Substitutions in a nanobody modelled against a DUF4177 domain-containing protein

The starting design was a 122-residue nanobody (VHH) that sat against a strand, a loop and a helix of its target, a DUF4177 domain-containing protein from Verrucomicrobiota. All structures and binding outcomes were computed, and none were measured.

Target: MSKTYKVFIVEPEGIRVKGDDYSNILSKLLSDKLNDLSKEGWILSSIVPSMISDGCVVKLIVTIEKVIGD

Starting nanobody: QVQLQESGGGLVQAGGSLRLSCAASGTFSPGLTMGWYRQAPGKEREFVATINSRGSTDYADSVKGRFTISRDNAKNTVYLQMNSLKPEDTAVYYCAVILGGDPRDTINVAYWGQGTQVTVSS

Folding the sequences together gives this model.
Amino acid sequence: MSKTYKVFIVEPEGIRVKGDDYSNILSKLLSDKLNDLSKEGWILSSIVPSMISDGCVVKLIVTIEKVIGD
Amino acid sequence: QVQLQESGGGLVQAGGSLRLSCAASGTFSPGLTMGWYRQAPGKEREFVATINSRGSTDYADSVKGRFTISRDNAKNTVYLQMNSLKPEDTAVYYCAVILGGDPRDTINVAYWGQGTQVTVSS
């Protein structure tokens, strides 16, 4: 049983100063995308936040996987 | 629940021009990159152009110099000015909101519009 992987980026623009909370925006975007992808057989593998500017989250790096080759 | 509504498609003679519009509504974040894609019959949907919230643009090689993307942030609307149209530009054109990353990879698209038909006759 083998798996294939894809990676996509969630990167809301307008990153604000430290302390801003983009959680509601990120959760909506991610939920919508993952639910669409699940219809094609994709499963969430990992989510890694990228924190470049003084601990501010600037993007999410999302890895998804799919079983191929029965 | 983002809704994207395209308009401005239609039938045009080769060498002619069309301007497409796409209005974004619903629970939309105005900081996201927007773009245009197209799909000709029997082909995969392909990247045409993007514009980010700061106005920076990118274009597919096949449309550079002929197409211009712009946006009006106050209206959450993106436009595609298509000049010097060719029969090869015939396709359904889709407005899109991009999650991030490389817009040439459609895995990075968050939301698609319904599409508007552009037909270029010779």
């Amino acid at each position: 049983m083998s798996k294939t992987y894809k990676v996509f980026i969630v990167e809301p623009e307008g990153i604000r100063v430290k302390g801003d909370d983009y959680s509601n925006i990120l959760s909506k975007l991610l939920s919508d995308k993952l639910n669409d992808l699940s219809k094609e057989g994709w499963i969430l593998s990992s989510i890694v936040p990228s924190m470049i500017s003084d601990g501010c989250v600037v993007k999410l790096i999302v890895t998804i996987e799919k079983v191929i080759g029965d | 629940q983002v809704q994207l509504q395209e308009s401005g498609g239609g039938l045009v003679q080769a060498g002619g021009s069309l301007r497409l519009s796409c209005a974004a509504s619903g629970t939309f974040s105005p900081g996201l990159t927007m773009g245009w894609y197209r799909q000709a019959p029997g082909k995969e949907r392909e990247f045409v152009a993007t514009i980010n919230s700061r106005g920076s643009t990118d274009y597919a090689d096949s449309v550079k110099g002929r197409f211009t993307i712009s946006r009006d942030n106050a209206k959450n609307t993106v436009y595609l000015q298509m000049n010097s149209l060719k029969p090869e530009d015939t396709a359904v054109y889709y407005c899109a909101v991009i999650l991030g990353g490389d817009p040439r990879d459609t895995i990075n698209v968050a939301y698609w519009g319904q599409g508007t038909q552009v037909t270029v006759s010779s």

Residues are numbered sequentially along each chain, not by an antibody scheme, and all substitutions are in the binder. CDR1 and CDR2 gathered around the target's loop residue Glu13. CDR3 hydrogen-bonded to the target's backbone at Ile9 and Glu11, while its Leu99 lay against target Phe8, Val10, Leu29 and Lys33. Further along CDR3, Ile107 rested on target Phe8, and Tyr111 met the target helix at Leu29 and Asp32.

L32S/G100L replaced Leu32, which contacted target Pro12 and Leu29, and Gly100, which shared a backbone hydrogen bond with target Ile9. The predicted interaction was weakened, and the binder could not be placed reliably. Lost hydrophobic contact or crowding beside the strand could have been responsible.

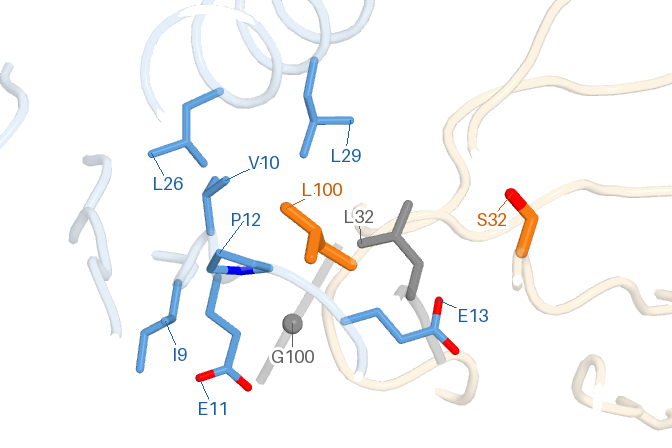
L32S/G100L near target Ile9, Pro12 and Leu29, with old side chains gray, new ones orange and target residues blue. The close-ups each come from a single predicted structure, whose polar contacts are dashed; the text goes by what most predictions agree on, which may be fewer bonds.

D58N changed a CDR2 residue with no consistent target contact. The mutant's modelled interaction roughly matched that of the starting design. Asn58 also stayed clear of the target, so the charge here probably mattered little. The substitution was not kept.

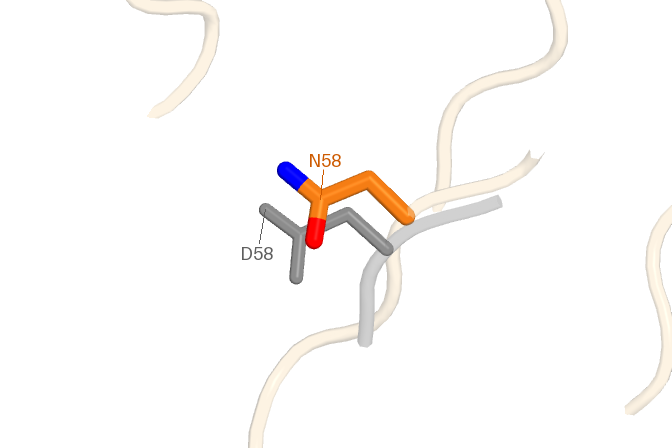
D58N, with no target residue near enough to be drawn.

G31Y/I98W replaced Gly31, whose backbone bonded to that of target Glu13, and Ile98, which made no regular contact. Predicted binding improved, and this mutant became the best design so far. Tyr31 lay against target Val17, Trp98 grazed target Glu11, binder Phe28 met target Ile25 and Lys28, and binder Gly101 bonded to Glu11. These gains apparently outweighed the loss of the Gly31 bond, Leu32's contact with target Pro12 and Gly100's bond to target Ile9. Neither substitution could be credited alone.

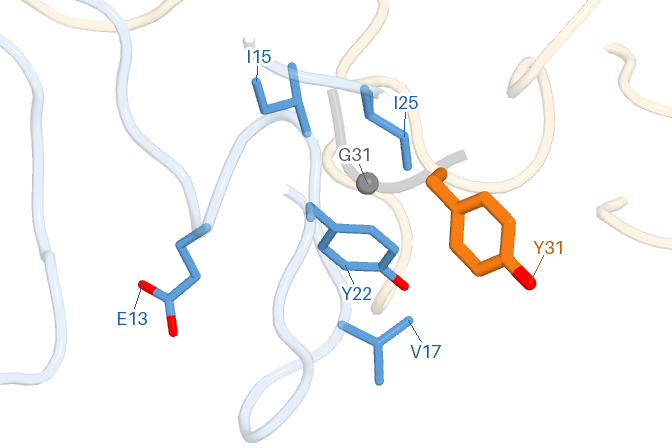
G31Y near target Glu13, Val17 and Ile25.

T33N/R54S altered Thr33, now only lightly touching target Glu13 and Gly14, and Arg54, which had no persistent contact. The interaction was predicted to weaken, and no dependable complex emerged. Such sparse contacts did not explain the result.

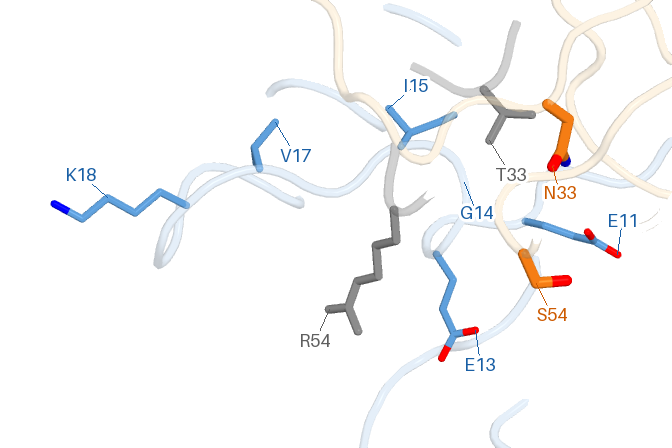
T33N/R54S near target Glu11, Glu13 and Gly14.

S53R/G101Y replaced Ser53, by then without a regular contact, and Gly101, whose backbone bonded to target Glu11. The modelled interaction was far weaker than that of the best design so far, with the binder's position uncertain. A ring may not have fitted in place of the glycine, although Arg53 could also have contributed.

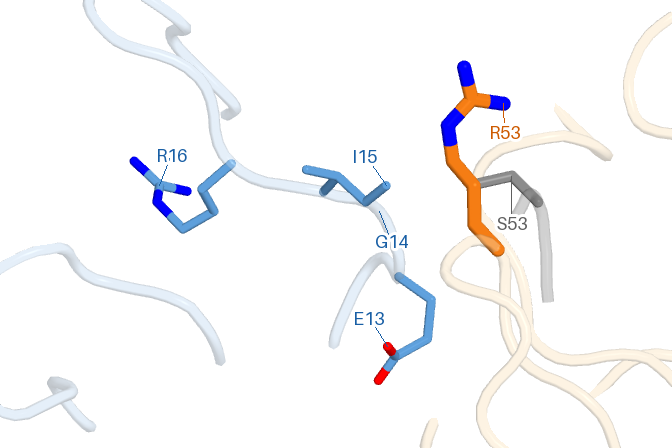
S53R near target Glu13, Gly14 and Arg16.

I107T changed a residue that rested on target Phe8 and bonded through its backbone to target Lys33. Predicted binding deteriorated sharply, and no reliable arrangement was found. Threonine is branched like isoleucine but smaller and more polar, suggesting that Phe8 needed a substantial hydrophobic partner.

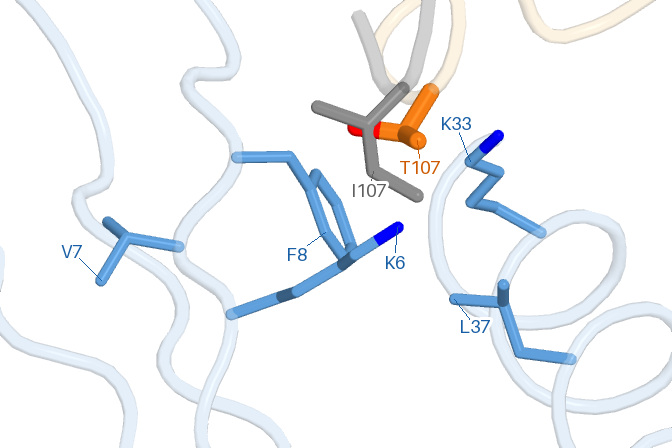
I107T overlaid on the earlier design's pose, near target Lys6, Phe8 and Lys33.

V109W replaced a valine whose backbone bonded to target Lys33. The computed interaction was strengthened, and the substitution was carried forward. Trp109 kept that bond without adding a target contact, while binder Leu99 lost its contacts with target Phe8 and Val10. The contacts therefore did not account for the gain.

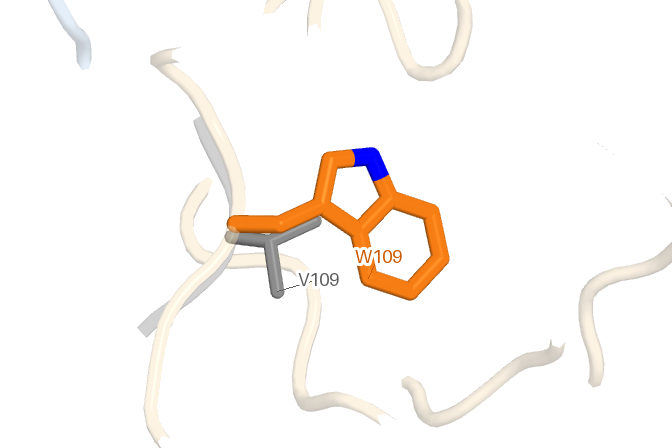
V109W, with no target residue within drawing range.

G101A added a methyl group to a glycine that now only brushed target Ile9 and Glu11. The modelled interaction was much weaker than that of the best design so far, and the binder had no well-defined placement. Sensitivity to so small a change suggested either very little room or a backbone conformation that favors glycine.

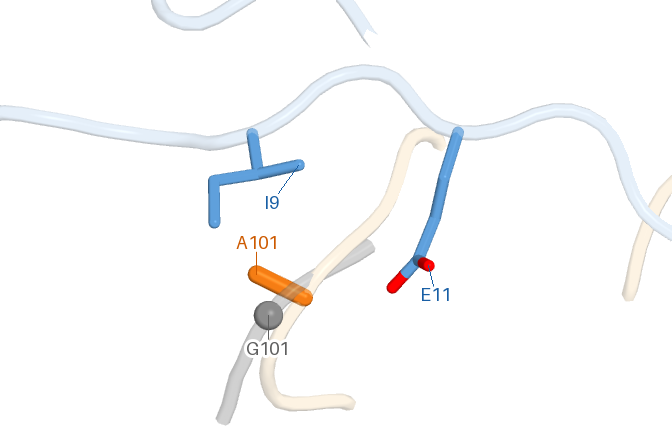
G101A beside target Ile9 and Glu11.

L32R replaced a leucine left with only marginal contact to target Leu29. Predicted binding improved greatly, making this the best design so far. Arg32 lay against Leu29 and hydrogen-bonded to the backbone of target Glu11. Binder Thr33 gained a backbone bond to target Glu13, Trp98 settled against that glutamate, and Gly100 recovered its bond to target Ile9. Arginine probably suited the site because its long stem could cover the leucine while its positive tip reached the acidic loop.

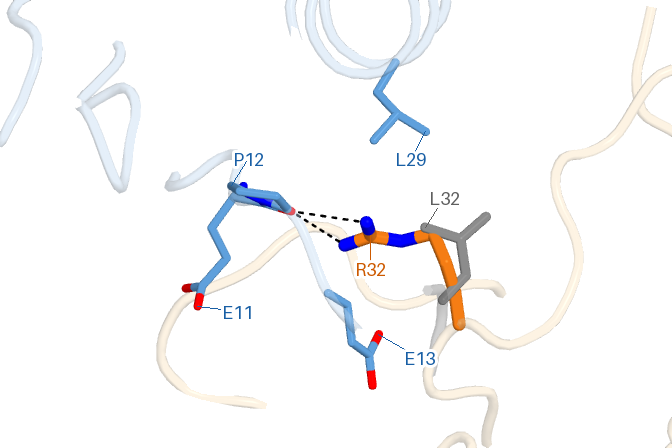
L32R among target Glu11, Pro12, Glu13 and Leu29.

Y31D/I107D replaced Tyr31, now just touching target Glu13, and Ile107, which contacted target Lys6 and Phe8 and bonded to Lys33. The predicted interaction was greatly weakened, with no trustworthy placement. Despite the nearby lysines, aspartate was probably a poor cover for Phe8, and Asp31 may also have been repelled by Glu13.

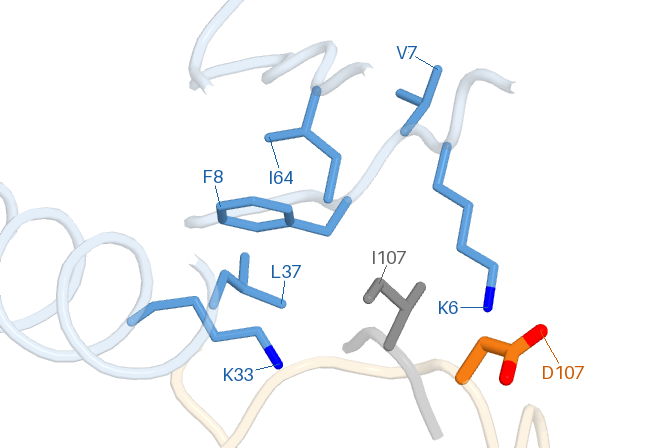
I107D overlaid on the earlier design's pose, near target Lys6, Phe8 and Lys33.

Y111L replaced a tyrosine that lay against target Leu29 and Asp32 and hydrogen-bonded to the aspartate. The modelled interaction was far weaker than that of the best design so far. Leu111 kept both packing contacts but lost the bond, and new contacts from binder Val97 to target Leu29 and binder Ala110 to target Lys33 did not compensate. The tyrosine's hydroxyl, and perhaps its ring, thus appeared important.

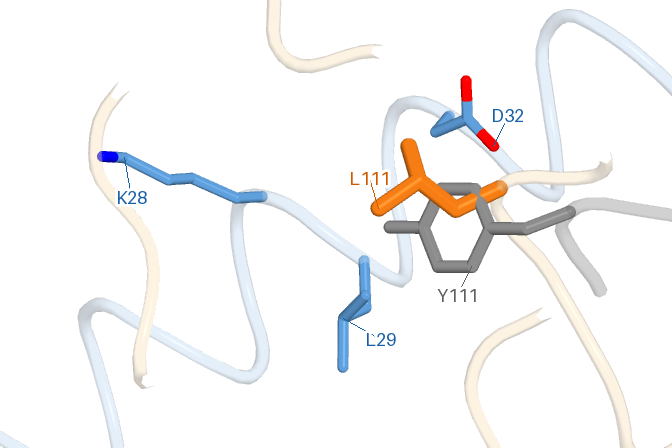
Y111L beside target Lys28, Leu29 and Asp32.

Y31D/R32N changed Tyr31, at the edge of target Glu13, and Arg32, which bridged target Leu29 and the Glu11 backbone. Predicted binding deteriorated markedly. Asp31 and Asn32 only skimmed the target, the bond from position 32 disappeared, and binder Trp98 lost its packing against Glu13. Asparagine probably lacked the reach, and together the substitutions made CDR1 more negative beside an acidic loop.

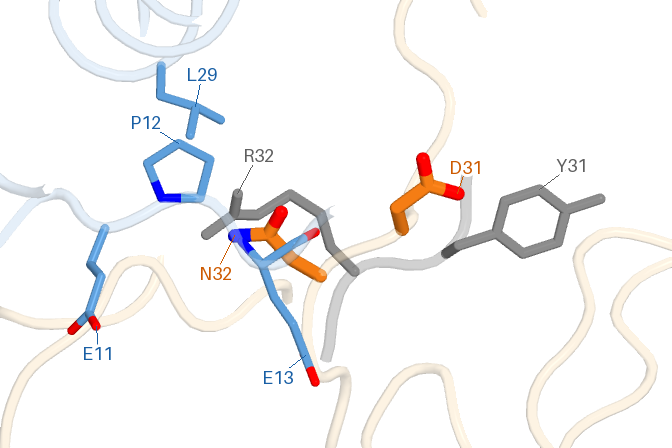
Y31D/R32N near target Glu11, Pro12, Glu13 and Leu29.

N52Y/I107R replaced Asn52, in slight contact with target Glu13, and Ile107, the partner of target Lys6 and Phe8. The computed interaction was severely weakened, and the complex was poorly defined. Arginine would put a positive charge between target Lys6 and Lys33, a plausible cause, although the effect of Tyr52 was not separated.

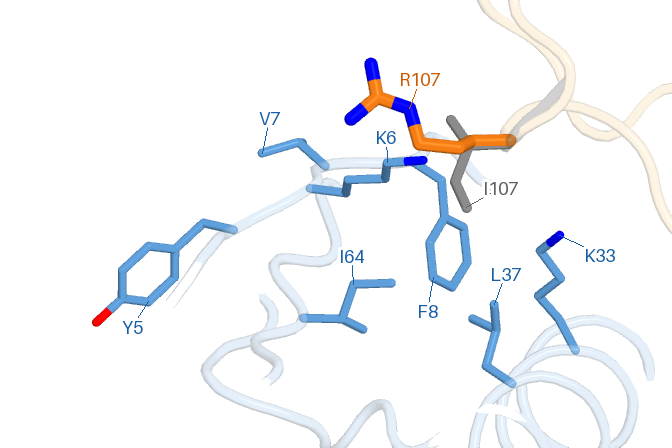
I107R overlaid on the earlier design's pose, near target Lys6, Phe8 and Lys33.

G101R/I107H altered the glycine bonded to target Glu11 and the isoleucine covering target Phe8. The modelled interaction was much weaker than that of the best design so far, and no convincing placement emerged. Either substitution might have sufficed, since one added bulk at the glycine and the other brought a polar ring to a hydrophobic contact.

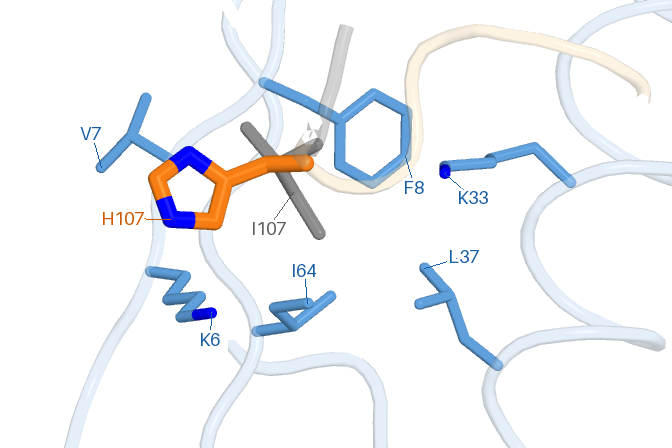
I107H overlaid on the earlier design's pose, near target Phe8, Lys33 and Leu37.

G101A/N108W changed Gly101, bonded to target Glu11, and Asn108, which hydrogen-bonded to the backbone of target Ile9. Predicted binding deteriorated steeply, leaving the binder's position unresolved. Tryptophan would remove the amide that bonded to the strand, but G101A had been damaging alone, so the cost of Trp108 remained unknown.

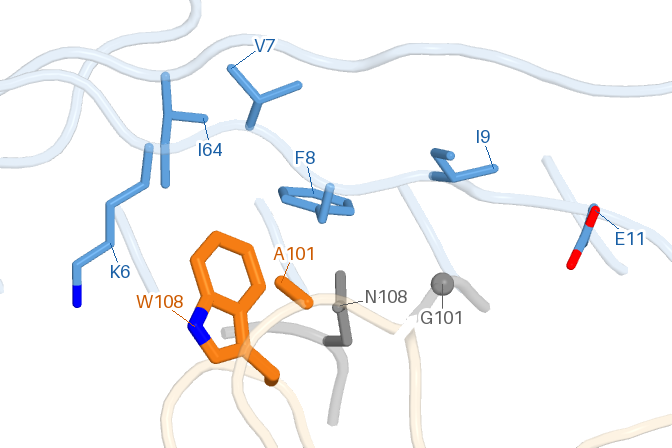
G101A/N108W near target Phe8, Ile9 and Glu11.

G101L/Y111R replaced the glycine bonded to target Glu11 and the tyrosine bonded to target Asp32. The predicted interaction was greatly weakened, without a dependable model of the complex. Arginine could in principle pair with Asp32, but any benefit may have been masked by a side chain at position 101.

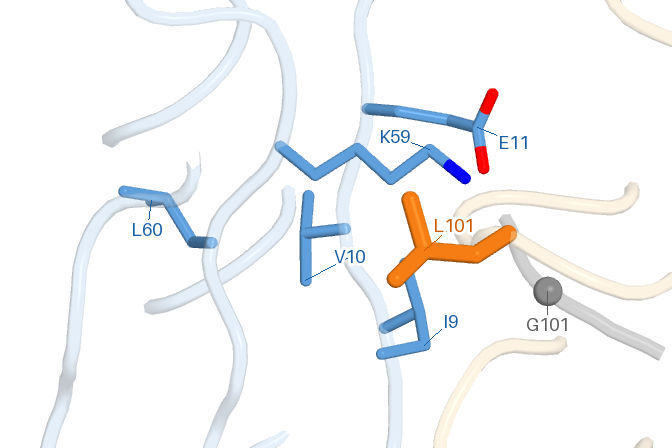
G101L overlaid on the earlier design's pose, near target Ile9, Val10 and Glu11.

T106Q/A110G changed two residues that each grazed target Lys33. The modelled interaction was stronger than that of the best design so far, and both substitutions were kept. Neither Gln106 nor Gly110 made a consistent target contact. An effect on the shape of CDR3 was possible, but the contacts offered no explanation.

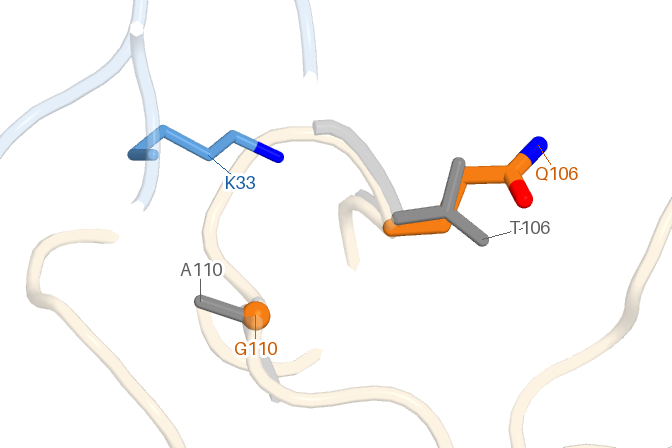
T106Q/A110G near target Lys33.

L99A shortened a leucine that lay against target Leu29 and Lys33 and shared a backbone bond with target Glu11. Predicted binding deteriorated substantially. Ala99 kept the bond but lost the packing, and new contacts from binder Phe28 to target Ile25 and Lys28 did not make up for it. The leucine probably filled a hydrophobic space between strand and helix.

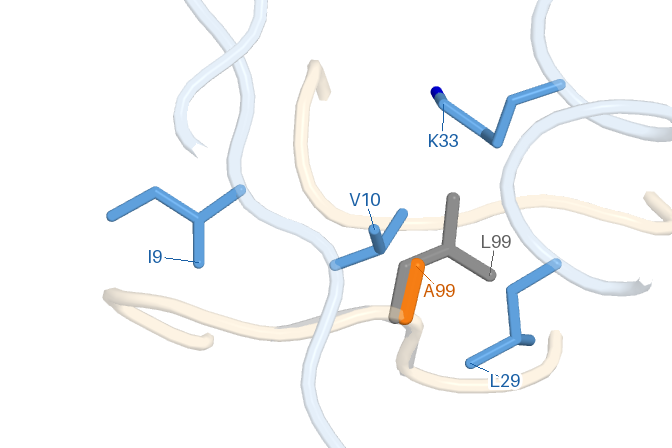
L99A among target Ile9, Val10, Leu29 and Lys33.

T33S removed a methyl group from a threonine that bonded to target Glu13 through both backbone and side chain. The predicted interaction was essentially preserved. Ser33 bonded in the same way, suggesting that the methyl was dispensable. The substitution was not adopted.

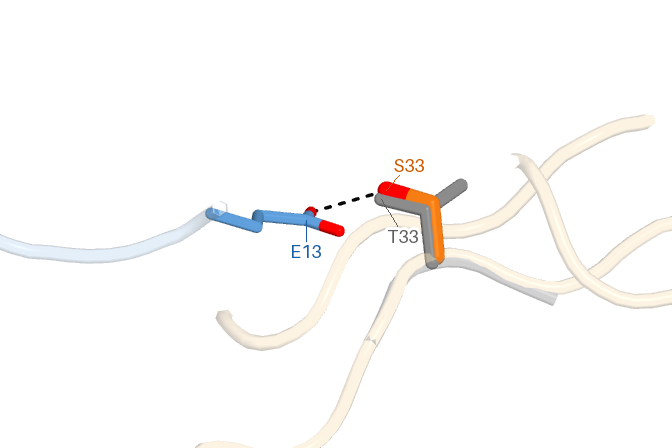
T33S beside target Glu13.

The best design overall carried G31Y/L32R/I98W/T106Q/V109W/A110G. It was predicted to bind far better than the starting design, and its interface was modelled with confidence.

Final nanobody: QVQLQESGGGLVQAGGSLRLSCAASGTFSPYRTMGWYRQAPGKEREFVATINSRGSTDYADSVKGRFTISRDNAKNTVYLQMNSLKPEDTAVYYCAVWLGGDPRDQINWGYWGQGTQVTVSS

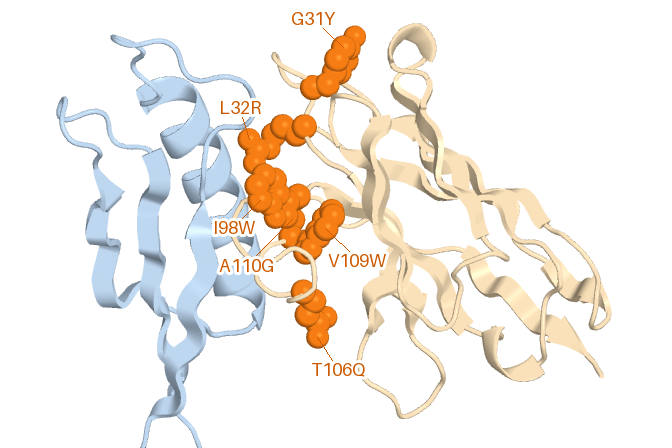
The final complex, with the target pale blue, the binder pale orange and side chains that differ from the start shown as orange spheres.

Along the target's strand and loop, from Ile9 to Glu13, the predictions favored backbone hydrogen bonds from binder residues 99 to 101, with glycine at 101. They favored arginine at binder position 32, spanning target Leu29 and the acidic loop, and accepted either threonine or serine at 33 to bond with target Glu13. Binder Trp98 covered both loop glutamates and Asn108 bonded to the strand, although neither was tested alone.

Elsewhere the predictions favored hydrophobic bulk: Leu99 against target Leu29 and Lys33, Ile107 against target Lys6 and Phe8, and Tyr111 against the helix with a hydrogen bond to target Asp32. Trp109 and the Gln106/Gly110 pair helped for reasons the contacts did not reveal. The changes to avoid, according to these models, were adding a side chain at binder position 101, placing a polar or charged residue at 107, shrinking Leu99 and giving up the tyrosine at 111. Mutants with a short polar residue at 32 also fared poorly, though always alongside another substitution.